The starting design is an 82-residue helical minibinder that lays its first two helices against a UBC core domain-containing protein from Debaryomycetaceae yeasts.

Target sequence: MSVKQHPFHKRLLKEYSGLLKSTSSELPGITLISNDDSLINFIFQIKINSNAKNKKIYPDDELYYLNIKITDNYPVDSPQVKFIIYEDEINKLSSSSSSSSSNTKGSKENPINLDDDDNDSNGSIKYKSVIPIHPHIYSNGHICLNLLGDDWTPACSIESILLSIQSMLTTNDKNERPPDDKSYIRHAPLNPKNSKICIS

Starting binder sequence: GFERLARELKELMKKMLIRAWKNDELVESLYQLFEDMMEFKRNRDVPSMLRKVERMLDKMESFGITEFRREYRRIVRKNVNQ

Folding the sequences together gives this model.
């Protein structure tokens, strides 16, 4: 049996078509990596082109993966948005840039490379998937952003979220998590929309 | 005040969108209304906000959807004329 179609599926199709037509000049550093046929679950890769202020916070070997899951009330309400660790894409990048054997099965994200080389690689970047450091991004990937809460309107879109997240990272110069990170992640729900972060 | 007016109009417009979800023309008009309202809210342009919502109410009523006018008038009376 087919899955029930999302009530605002036509809106999602329009947004999806626009994302596919976007060039790197319109969404620099943002790539759609994965989506489902029902256009409910999206994964985007975000690469930050660091400036002098935040180069140490967002180094060139880090890739940030954003999961956007469309809710039943979208676009009346915002979607679920969180950063995730996405090992499958990291494994693909390692295989294509390396002449050694490919290891395509998914393993946990491990910044420690199994490569025994003492940094004598020929200049290939070994990427890693991490949750970006930001005073409003928790270590579990949950994001405190007003657009995802009280500032959301149905005129906002997946693209609005992507640009706002990119701006959030590119303008940050603080190498720290939220001060309540440890207590928050101990009790946080899996779905960030069930959490009251950044509401007031 | 203005902040309460803007919030209550936004909630009314959300109800209108949910009610109109099967009507493509109404849905597209409501998306445009939400976009226009962001500009008017930024400029605190109450006359334009009210005019645009009233035009949208007229359009929905032309499709037989009449249940939002009373709440709209209550919102305006409470926040603009009081």
């Amino acid at each position: 049996m087919s899955v029930k179609q999302h009530p605002f599926h036509k809106r999602l199709l329009k947004e999806y078509s626009g994302l596919l037509k976007s060039t790197s000049s319109e969404l620099p550093g943002i790539t759609l990596i994965s989506n489902d046929d029902s256009l409910i679950n999206f994964i985007f890769q975000i690469k930050i082109n660091s400036n002098a202020k935040n180069k140490k916070i967002y180094p060139d070997d880090e890739l940030y993966y954003l999961n956007i899951k469309i809710t039943d009330n979208y676009p009346v309400d915002s979607p679920q948005v969180k950063f995730i660790i996405y090992e499958d894409e990291i494994n693909k990048l390692s295989s294509s840039s390396s002449s050694s054997s490919s290891n395509t099965k998914g393993s946990k994200e491990n910044p420690i490379n199994l490569d025994d080389d003492d940094n004598d690689s020929n200049g290939s970047i070994k990427y890693k998937s991490v949750i970006p450091i930001h005073p409003h991004i928790y270590s579990n990937g949950h994001i405190c952003l007003n657009l995802l809460g009280d500032d959301w309107t149905p005129a906002c879109s997946i693209e609005s979220i992507l640009l706002s997240i990119q701006s959030m990272l590119t303008t940050n110069d603080k190498n720290e998590r939220p001060p309540d990170d440890k207590s928050y992640i101990r009790h946080a729900p899996l779905n960030p929309k069930n959490s009251k972060i950044c509401i007031s | 005040g203005f902040e309460r007016l803007a919030r209550e109009l936004k909630e009314l417009m959300k109800k209108m969108l949910i009610r109109a979800w099967k009507n493509d023309e109404l849905v597209e008009s409501l998306y445009q209304l939400f976009e226009d309202m962001m500009e008017f809210k930024r400029n605190r342009d109450v006359p334009s906000m009210l005019r645009k919502v009233e035009r949208m109410l007229d359009k929905m009523e032309s499709f037989g959807i009449t249940e939002f006018r009373r709440e709209y008038r209550r919102i305006v009376r409470k926040n603009v004329n009081q």

On the binder's first helix, Lys10 hydrogen-bonds to the backbone of target Asp150 and Trp152, while Lys14, Leu17 and Ile18 gather around target Val76. Binder Trp21, in the following loop, rests on target Pro7 and Phe8. The second helix sets Tyr31 and Phe34 against target loops and pairs Asp24 and Glu28 with lysines on a target helix. All structures and changes in binding described here come from computation, not experiment.

## Step 1: W21F+Y31Q

Binder Trp21 covers target Pro7 and Phe8, and Tyr31 lies against target Arg11 and Pro75. The double mutant comes out far behind the start in the prediction. It has no reliable placement on the target, and the effects of the two mutations cannot be separated.

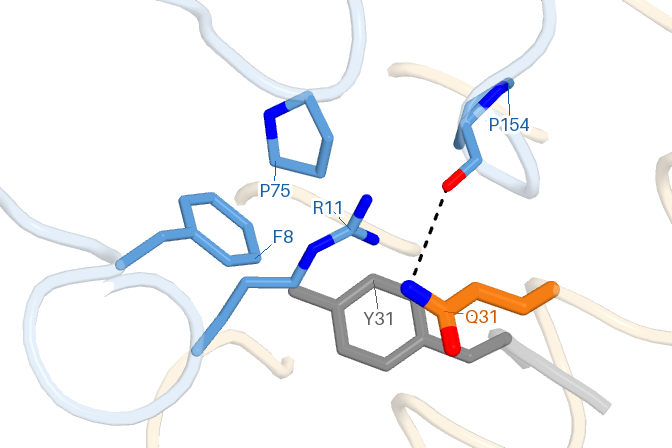
Y31Q beside target Phe8, Arg11, Pro75 and Pro154, with the old side chain gray, the new one orange and target residues blue. Here and below, any dashes link polar atoms that lie close in one sampled model; the text counts only contacts that most of the models share.

## Step 2: W21I

The same tryptophan, over target Pro7 and Phe8, now changes alone. The prediction puts this variant ahead, making it the best design so far. Ile21 keeps both contacts, although binder Leu17 loses target Val76. A compact, branched side chain may fit this nonpolar patch more easily than a broad indole.

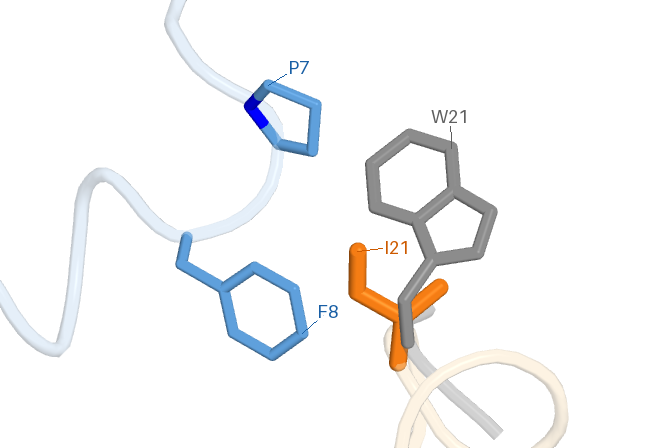
W21I beside target Pro7 and Phe8.

## Step 3: F34Q+E35D

On the binder's second helix, Phe34 presses on target Pro154 and Glu35 grazes target Ala155. This pair falls far behind in the prediction, with no dependable bound arrangement. Trading a ring on proline for a polar amide is a plausible cause, though the shorter acid may contribute.

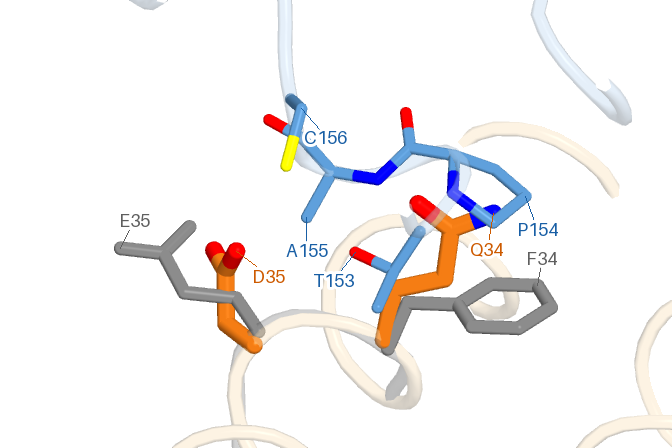
F34Q+E35D laid onto the earlier design's pose, with target Thr153, Pro154, Ala155 and Cys156.

## Step 4: Y31F

Binder Tyr31, now touching target Arg11, Pro75 and Pro154, loses only its hydroxyl. The variant ends up far behind in the prediction and cannot be placed with confidence. This suggests that the hydroxyl matters, although the tyrosine's packing contacts do not explain why.

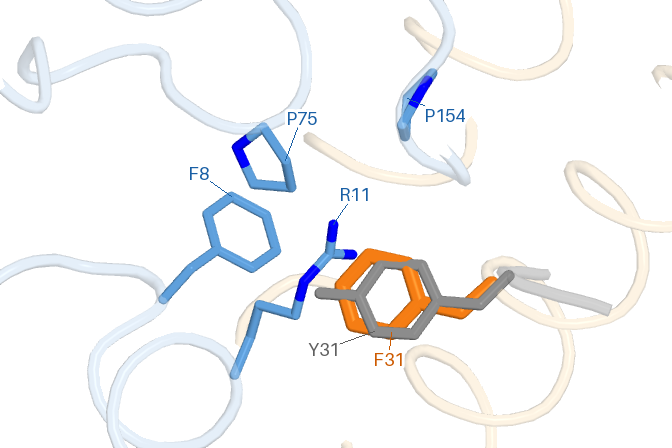
Y31F among target Phe8, Arg11, Pro75 and Pro154.

## Step 5: L17Y+D24T

Binder Leu17 sits against target Phe8 and Pro154, and Asp24 forms a salt bridge with target Lys10. In the prediction, the mutant trails by a wide margin.

Tyr17 adds target Pro75 and Val76, and binder Lys41 pairs with target Asp151, but Thr24 makes no lasting contact. Binder Ile21, Glu28 and Tyr31 lose target Pro7, Lys14 and Arg11, respectively. The larger ring may shift the binder, compounding the lost charge pair.

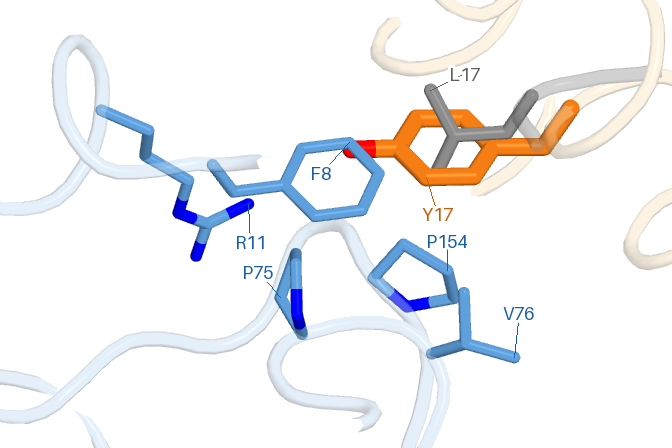
L17Y with target Phe8, Arg11, Pro75, Val76 and Pro154.

## Step 6: I21L+D24E

These conservative mutations affect binder Ile21, on target Pro7 and Phe8, and Asp24, which packs and pairs with target Lys10. Together they come out behind in the prediction.

Leu21 keeps both partners, and Glu24 keeps the salt bridge without the packing. Binder Glu35, Met38 and Lys41 gain target Ala155, Cys156 and Asp151, respectively. Exact side-chain shape may count for more than these additions.

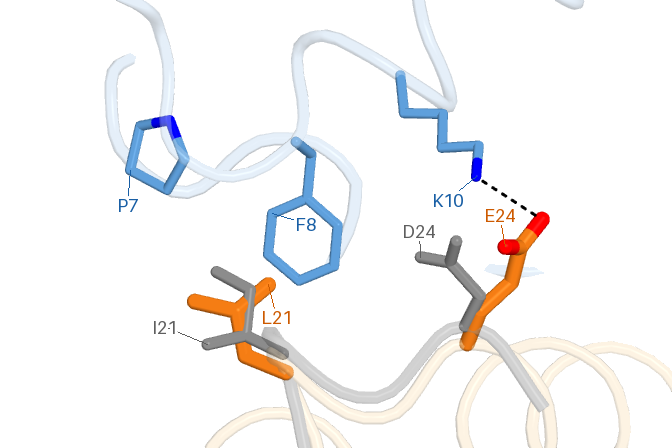
I21L+D24E near target Pro7, Phe8 and Lys10.

## Step 7: K14L+F34M

Binder Lys14 leans on target Val76, and Phe34 on target Pro154. The prediction leaves this variant far behind, without a trustworthy pose. Both replacements are hydrophobic, so nonpolar character alone seems insufficient at one or both sites.

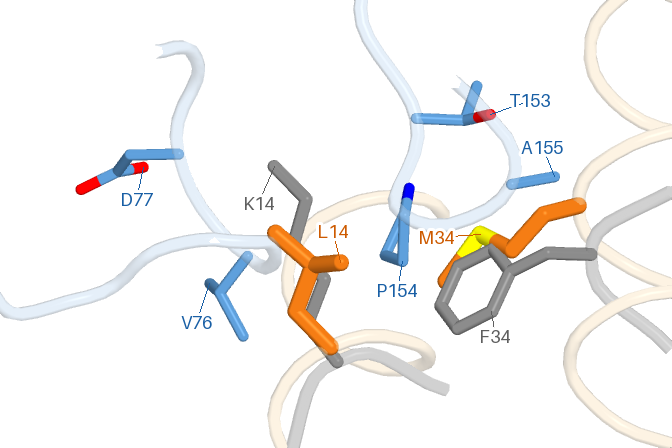
K14L+F34M with target Val76, Asp77, Thr153, Pro154 and Ala155.

## Step 8: E28I+Y31M

Binder Glu28 pairs with target Lys14, while Tyr31 spans target Arg11, Pro75 and Pro154. Replacing both sends the design far behind in the prediction. No convincing complex forms, perhaps because a charge pair and an aromatic surface disappear together.

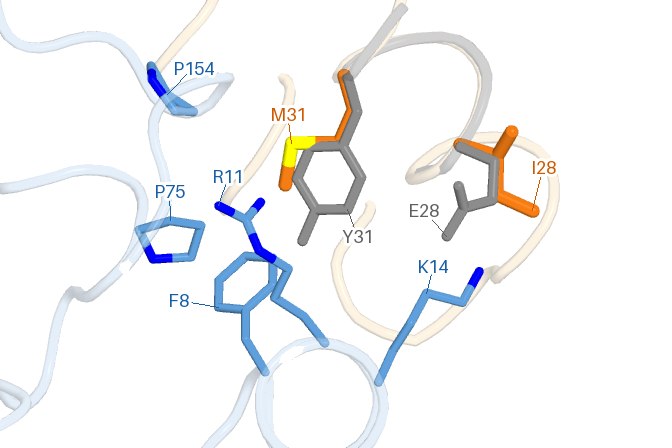
E28I+Y31M with target Phe8, Arg11, Lys14, Pro75 and Pro154.

## Step 9: Y31E

An acid replaces the binder tyrosine that contacts target Arg11, Pro75 and Pro154. The predicted result lies far behind, and the binder's position is uncertain. Glutamate could in principle pair with the arginine, but it probably cannot replace a ring against the prolines.

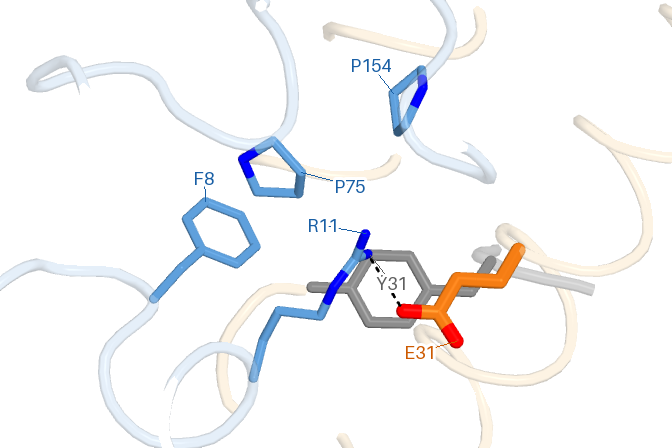
Y31E among target Phe8, Arg11, Pro75 and Pro154.

## Step 10: E35R+M49F

Binder Glu35 only brushes target Ala155, and Met49, on the third helix, has no steady target partner. The pair moves ahead in the prediction and joins W21I in the best design so far.

Arg35 still just brushes target Ala155, and Phe49 stays out of the interface, so contacts do not explain the gain. Altered charge or better packing within the binder are possibilities.

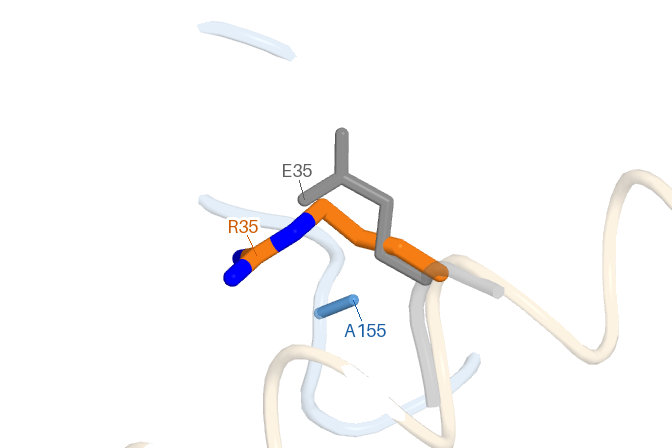
E35R next to target Ala155.

## Step 11: I21F+F34Y

Binder Ile21 meets target Pro7 and Phe8, while Phe34 now covers target Thr153, Pro154 and Ala155. This combination lands far behind in the prediction. Phe21 retains both partners, but Tyr34 loses Ala155 and binder Lys10 leaves target Thr153. The added hydroxyl may sit poorly against this loop, or bulk at position 21 may be costly.

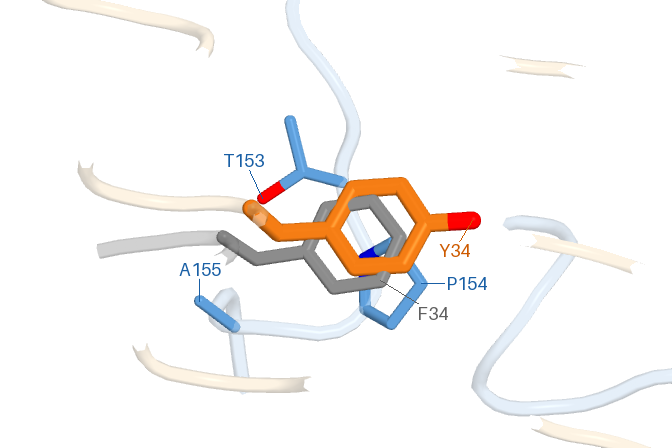
F34Y against target Thr153, Pro154 and Ala155.

## Step 12: I21R+P47E

Charged residues replace binder Ile21, on target Pro7 and Phe8, and Pro47, outside the interface on the third helix. The prediction comes out about level, and neither mutation is kept. Arg21 holds Phe8 but gives up Pro7, and Glu47 finds no partner. Arginine's hydrocarbon stem may partly stand in for isoleucine.

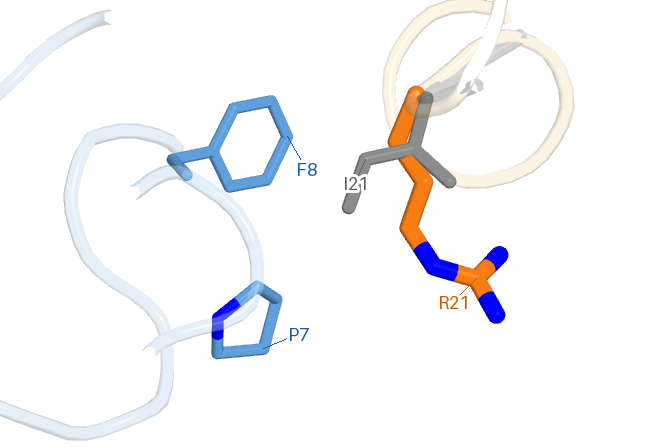
I21R beside target Pro7 and Phe8.

## Step 13: E28Y+K41H

Binder Glu28 makes a salt bridge with target Lys14, and Lys41 lies just within reach of target Asp151. The variant drops behind in the prediction. Neither new residue engages the target steadily, so weaker charge complementarity is a likely reason.

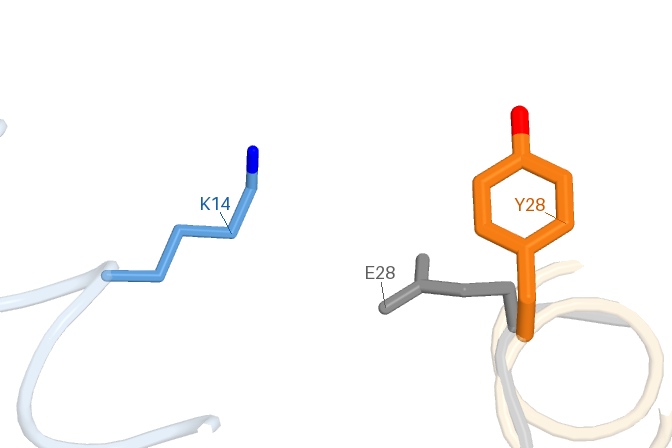
E28Y near target Lys14.

## Step 14: L17F+K41G

Binder Leu17 contacts target Phe8 and Pro154, while Lys41 skims target Asp151. The prediction places this mutant far behind.

Phe17 adds target Pro75 and Val76, Gly41 has no partner, and binder Tyr31 gains a hydrogen bond to target Arg11. However, binder Lys10, Ile21 and Glu28 lose target Thr153, Pro7 and Lys14, respectively. The resemblance to step 5 suggests that a ring at position 17 displaces other contacts, though glycine may also weaken the helix.

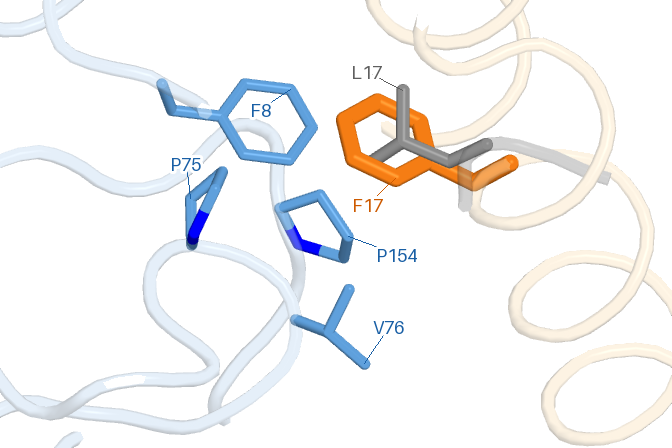
L17F with target Phe8, Pro75, Val76 and Pro154.

## Step 15: D24V+Y31M

Binder Asp24 pairs with target Lys10, and Tyr31 lies across target Arg11, Pro75 and Pro154. With both mutated, the design comes out a long way behind in the prediction.

Val24 disengages and Met31 keeps only Pro154. Binder Lys14 gains a salt bridge to target Asp77, but binder Ile21, Glu28 and Phe34 lose target Pro7, Lys14 and Ala155, respectively. Methionine seems unable to fill the tyrosine's place, and the missing acid may add to the cost.

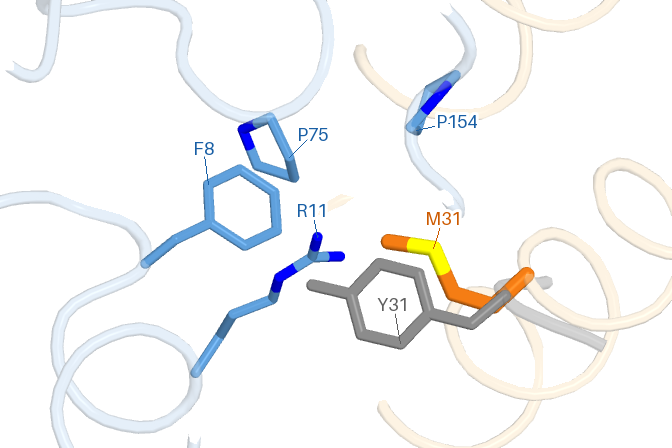
Y31M among target Phe8, Arg11, Pro75 and Pro154.

## Step 16: M37Y+R70E

Neither binder Met37, on the second helix, nor Arg70, on the fourth, touches the target consistently. This pair comes out ahead in the prediction and is carried forward.

Tyr37 reaches target Thr153, and neighboring binder Met38 settles on target Thr153 and Cys156, while Glu70 stays clear. Wider coverage of this loop is a reasonable explanation, but neither mutation is tested alone.

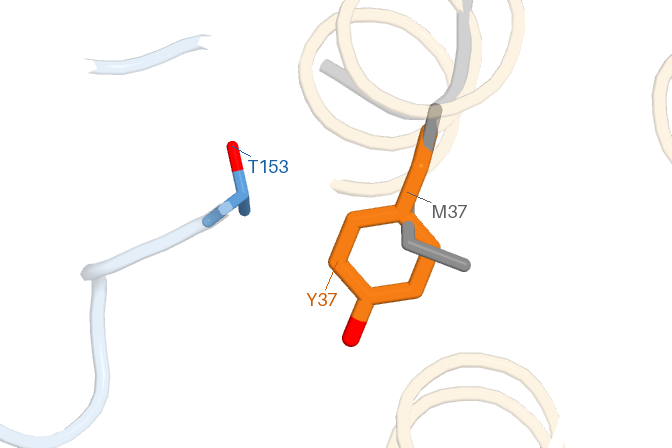
M37Y next to target Thr153.

## Step 17: I21R+Y37E

Binder Ile21 rests on target Pro7 and Phe8, and the new Tyr37 on target Thr153. The prediction has this variant behind the best design so far.

Arg21 keeps only Phe8, and Glu37 hardly reaches Thr153. Binder Phe34 loses target Thr153, and Met38 loses target Cys156. Since the earlier variant with I21R is about level, the missing ring at position 37 is the likelier cause.

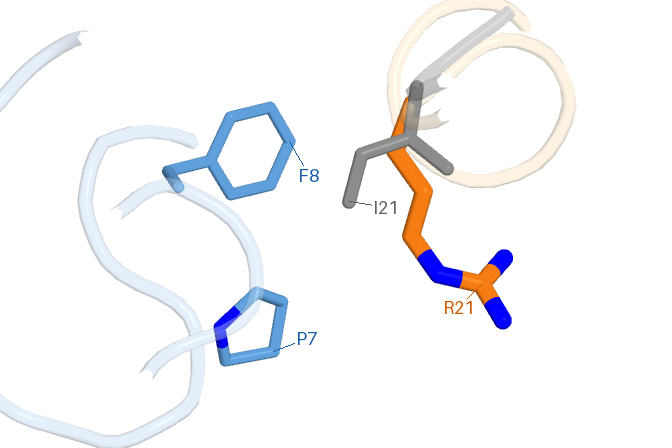
I21R with target Pro7 and Phe8.

## The resulting design

The best design overall comes from step 16 and carries W21I+E35R+M37Y+M49F+R70E. It comes out far ahead of the start in the prediction, with a confidently modelled interface.

Final binder sequence: GFERLARELKELMKKMLIRAIKNDELVESLYQLFRDYMEFKRNRDVPSFLRKVERMLDKMESFGITEFREEYRRIVRKNVNQ

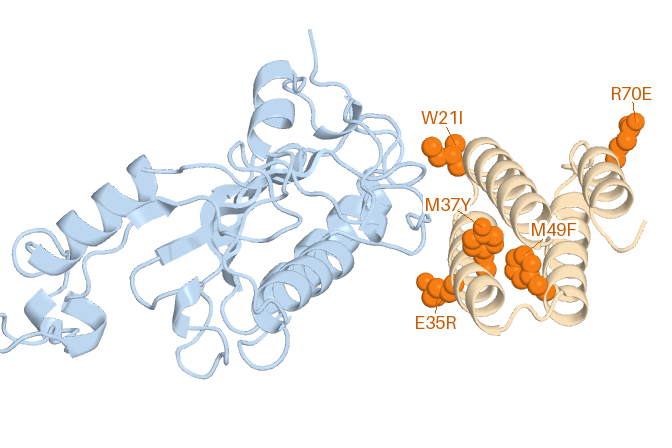
The whole final complex, with the target pale blue, the binder pale orange and side chains that differ from the start as orange spheres.

## What this target wants from a binder

The predictions favor closely fitted packing on the target's proline-bearing loops. Binder position 31 wants tyrosine against target Arg11, Pro75 and Pro154, where even phenylalanine falls far behind. Position 21 does better with isoleucine than tryptophan on target Pro7 and Phe8. Evidence from paired mutations also favors binder Leu17 on target Phe8 and Pro154, Phe34 across target Thr153 to Ala155, and Tyr37 beside Met38 on that same loop.

Polar contacts border this packing. Binder Asp24 pairs with target Lys10, binder Lys14 pairs with target Asp77, and binder Lys10, never mutated, hydrogen-bonds to the backbone of target Asp150 and Trp152. Variants that replace binder Glu28 also trail, although its salt bridge is absent from the final model.

The predictions argue against replacing binder Tyr31, Phe34 or Asp24, putting an aromatic ring at position 17, or putting an acid at position 37. They favor extending the edge of the interface while leaving its central contacts in place.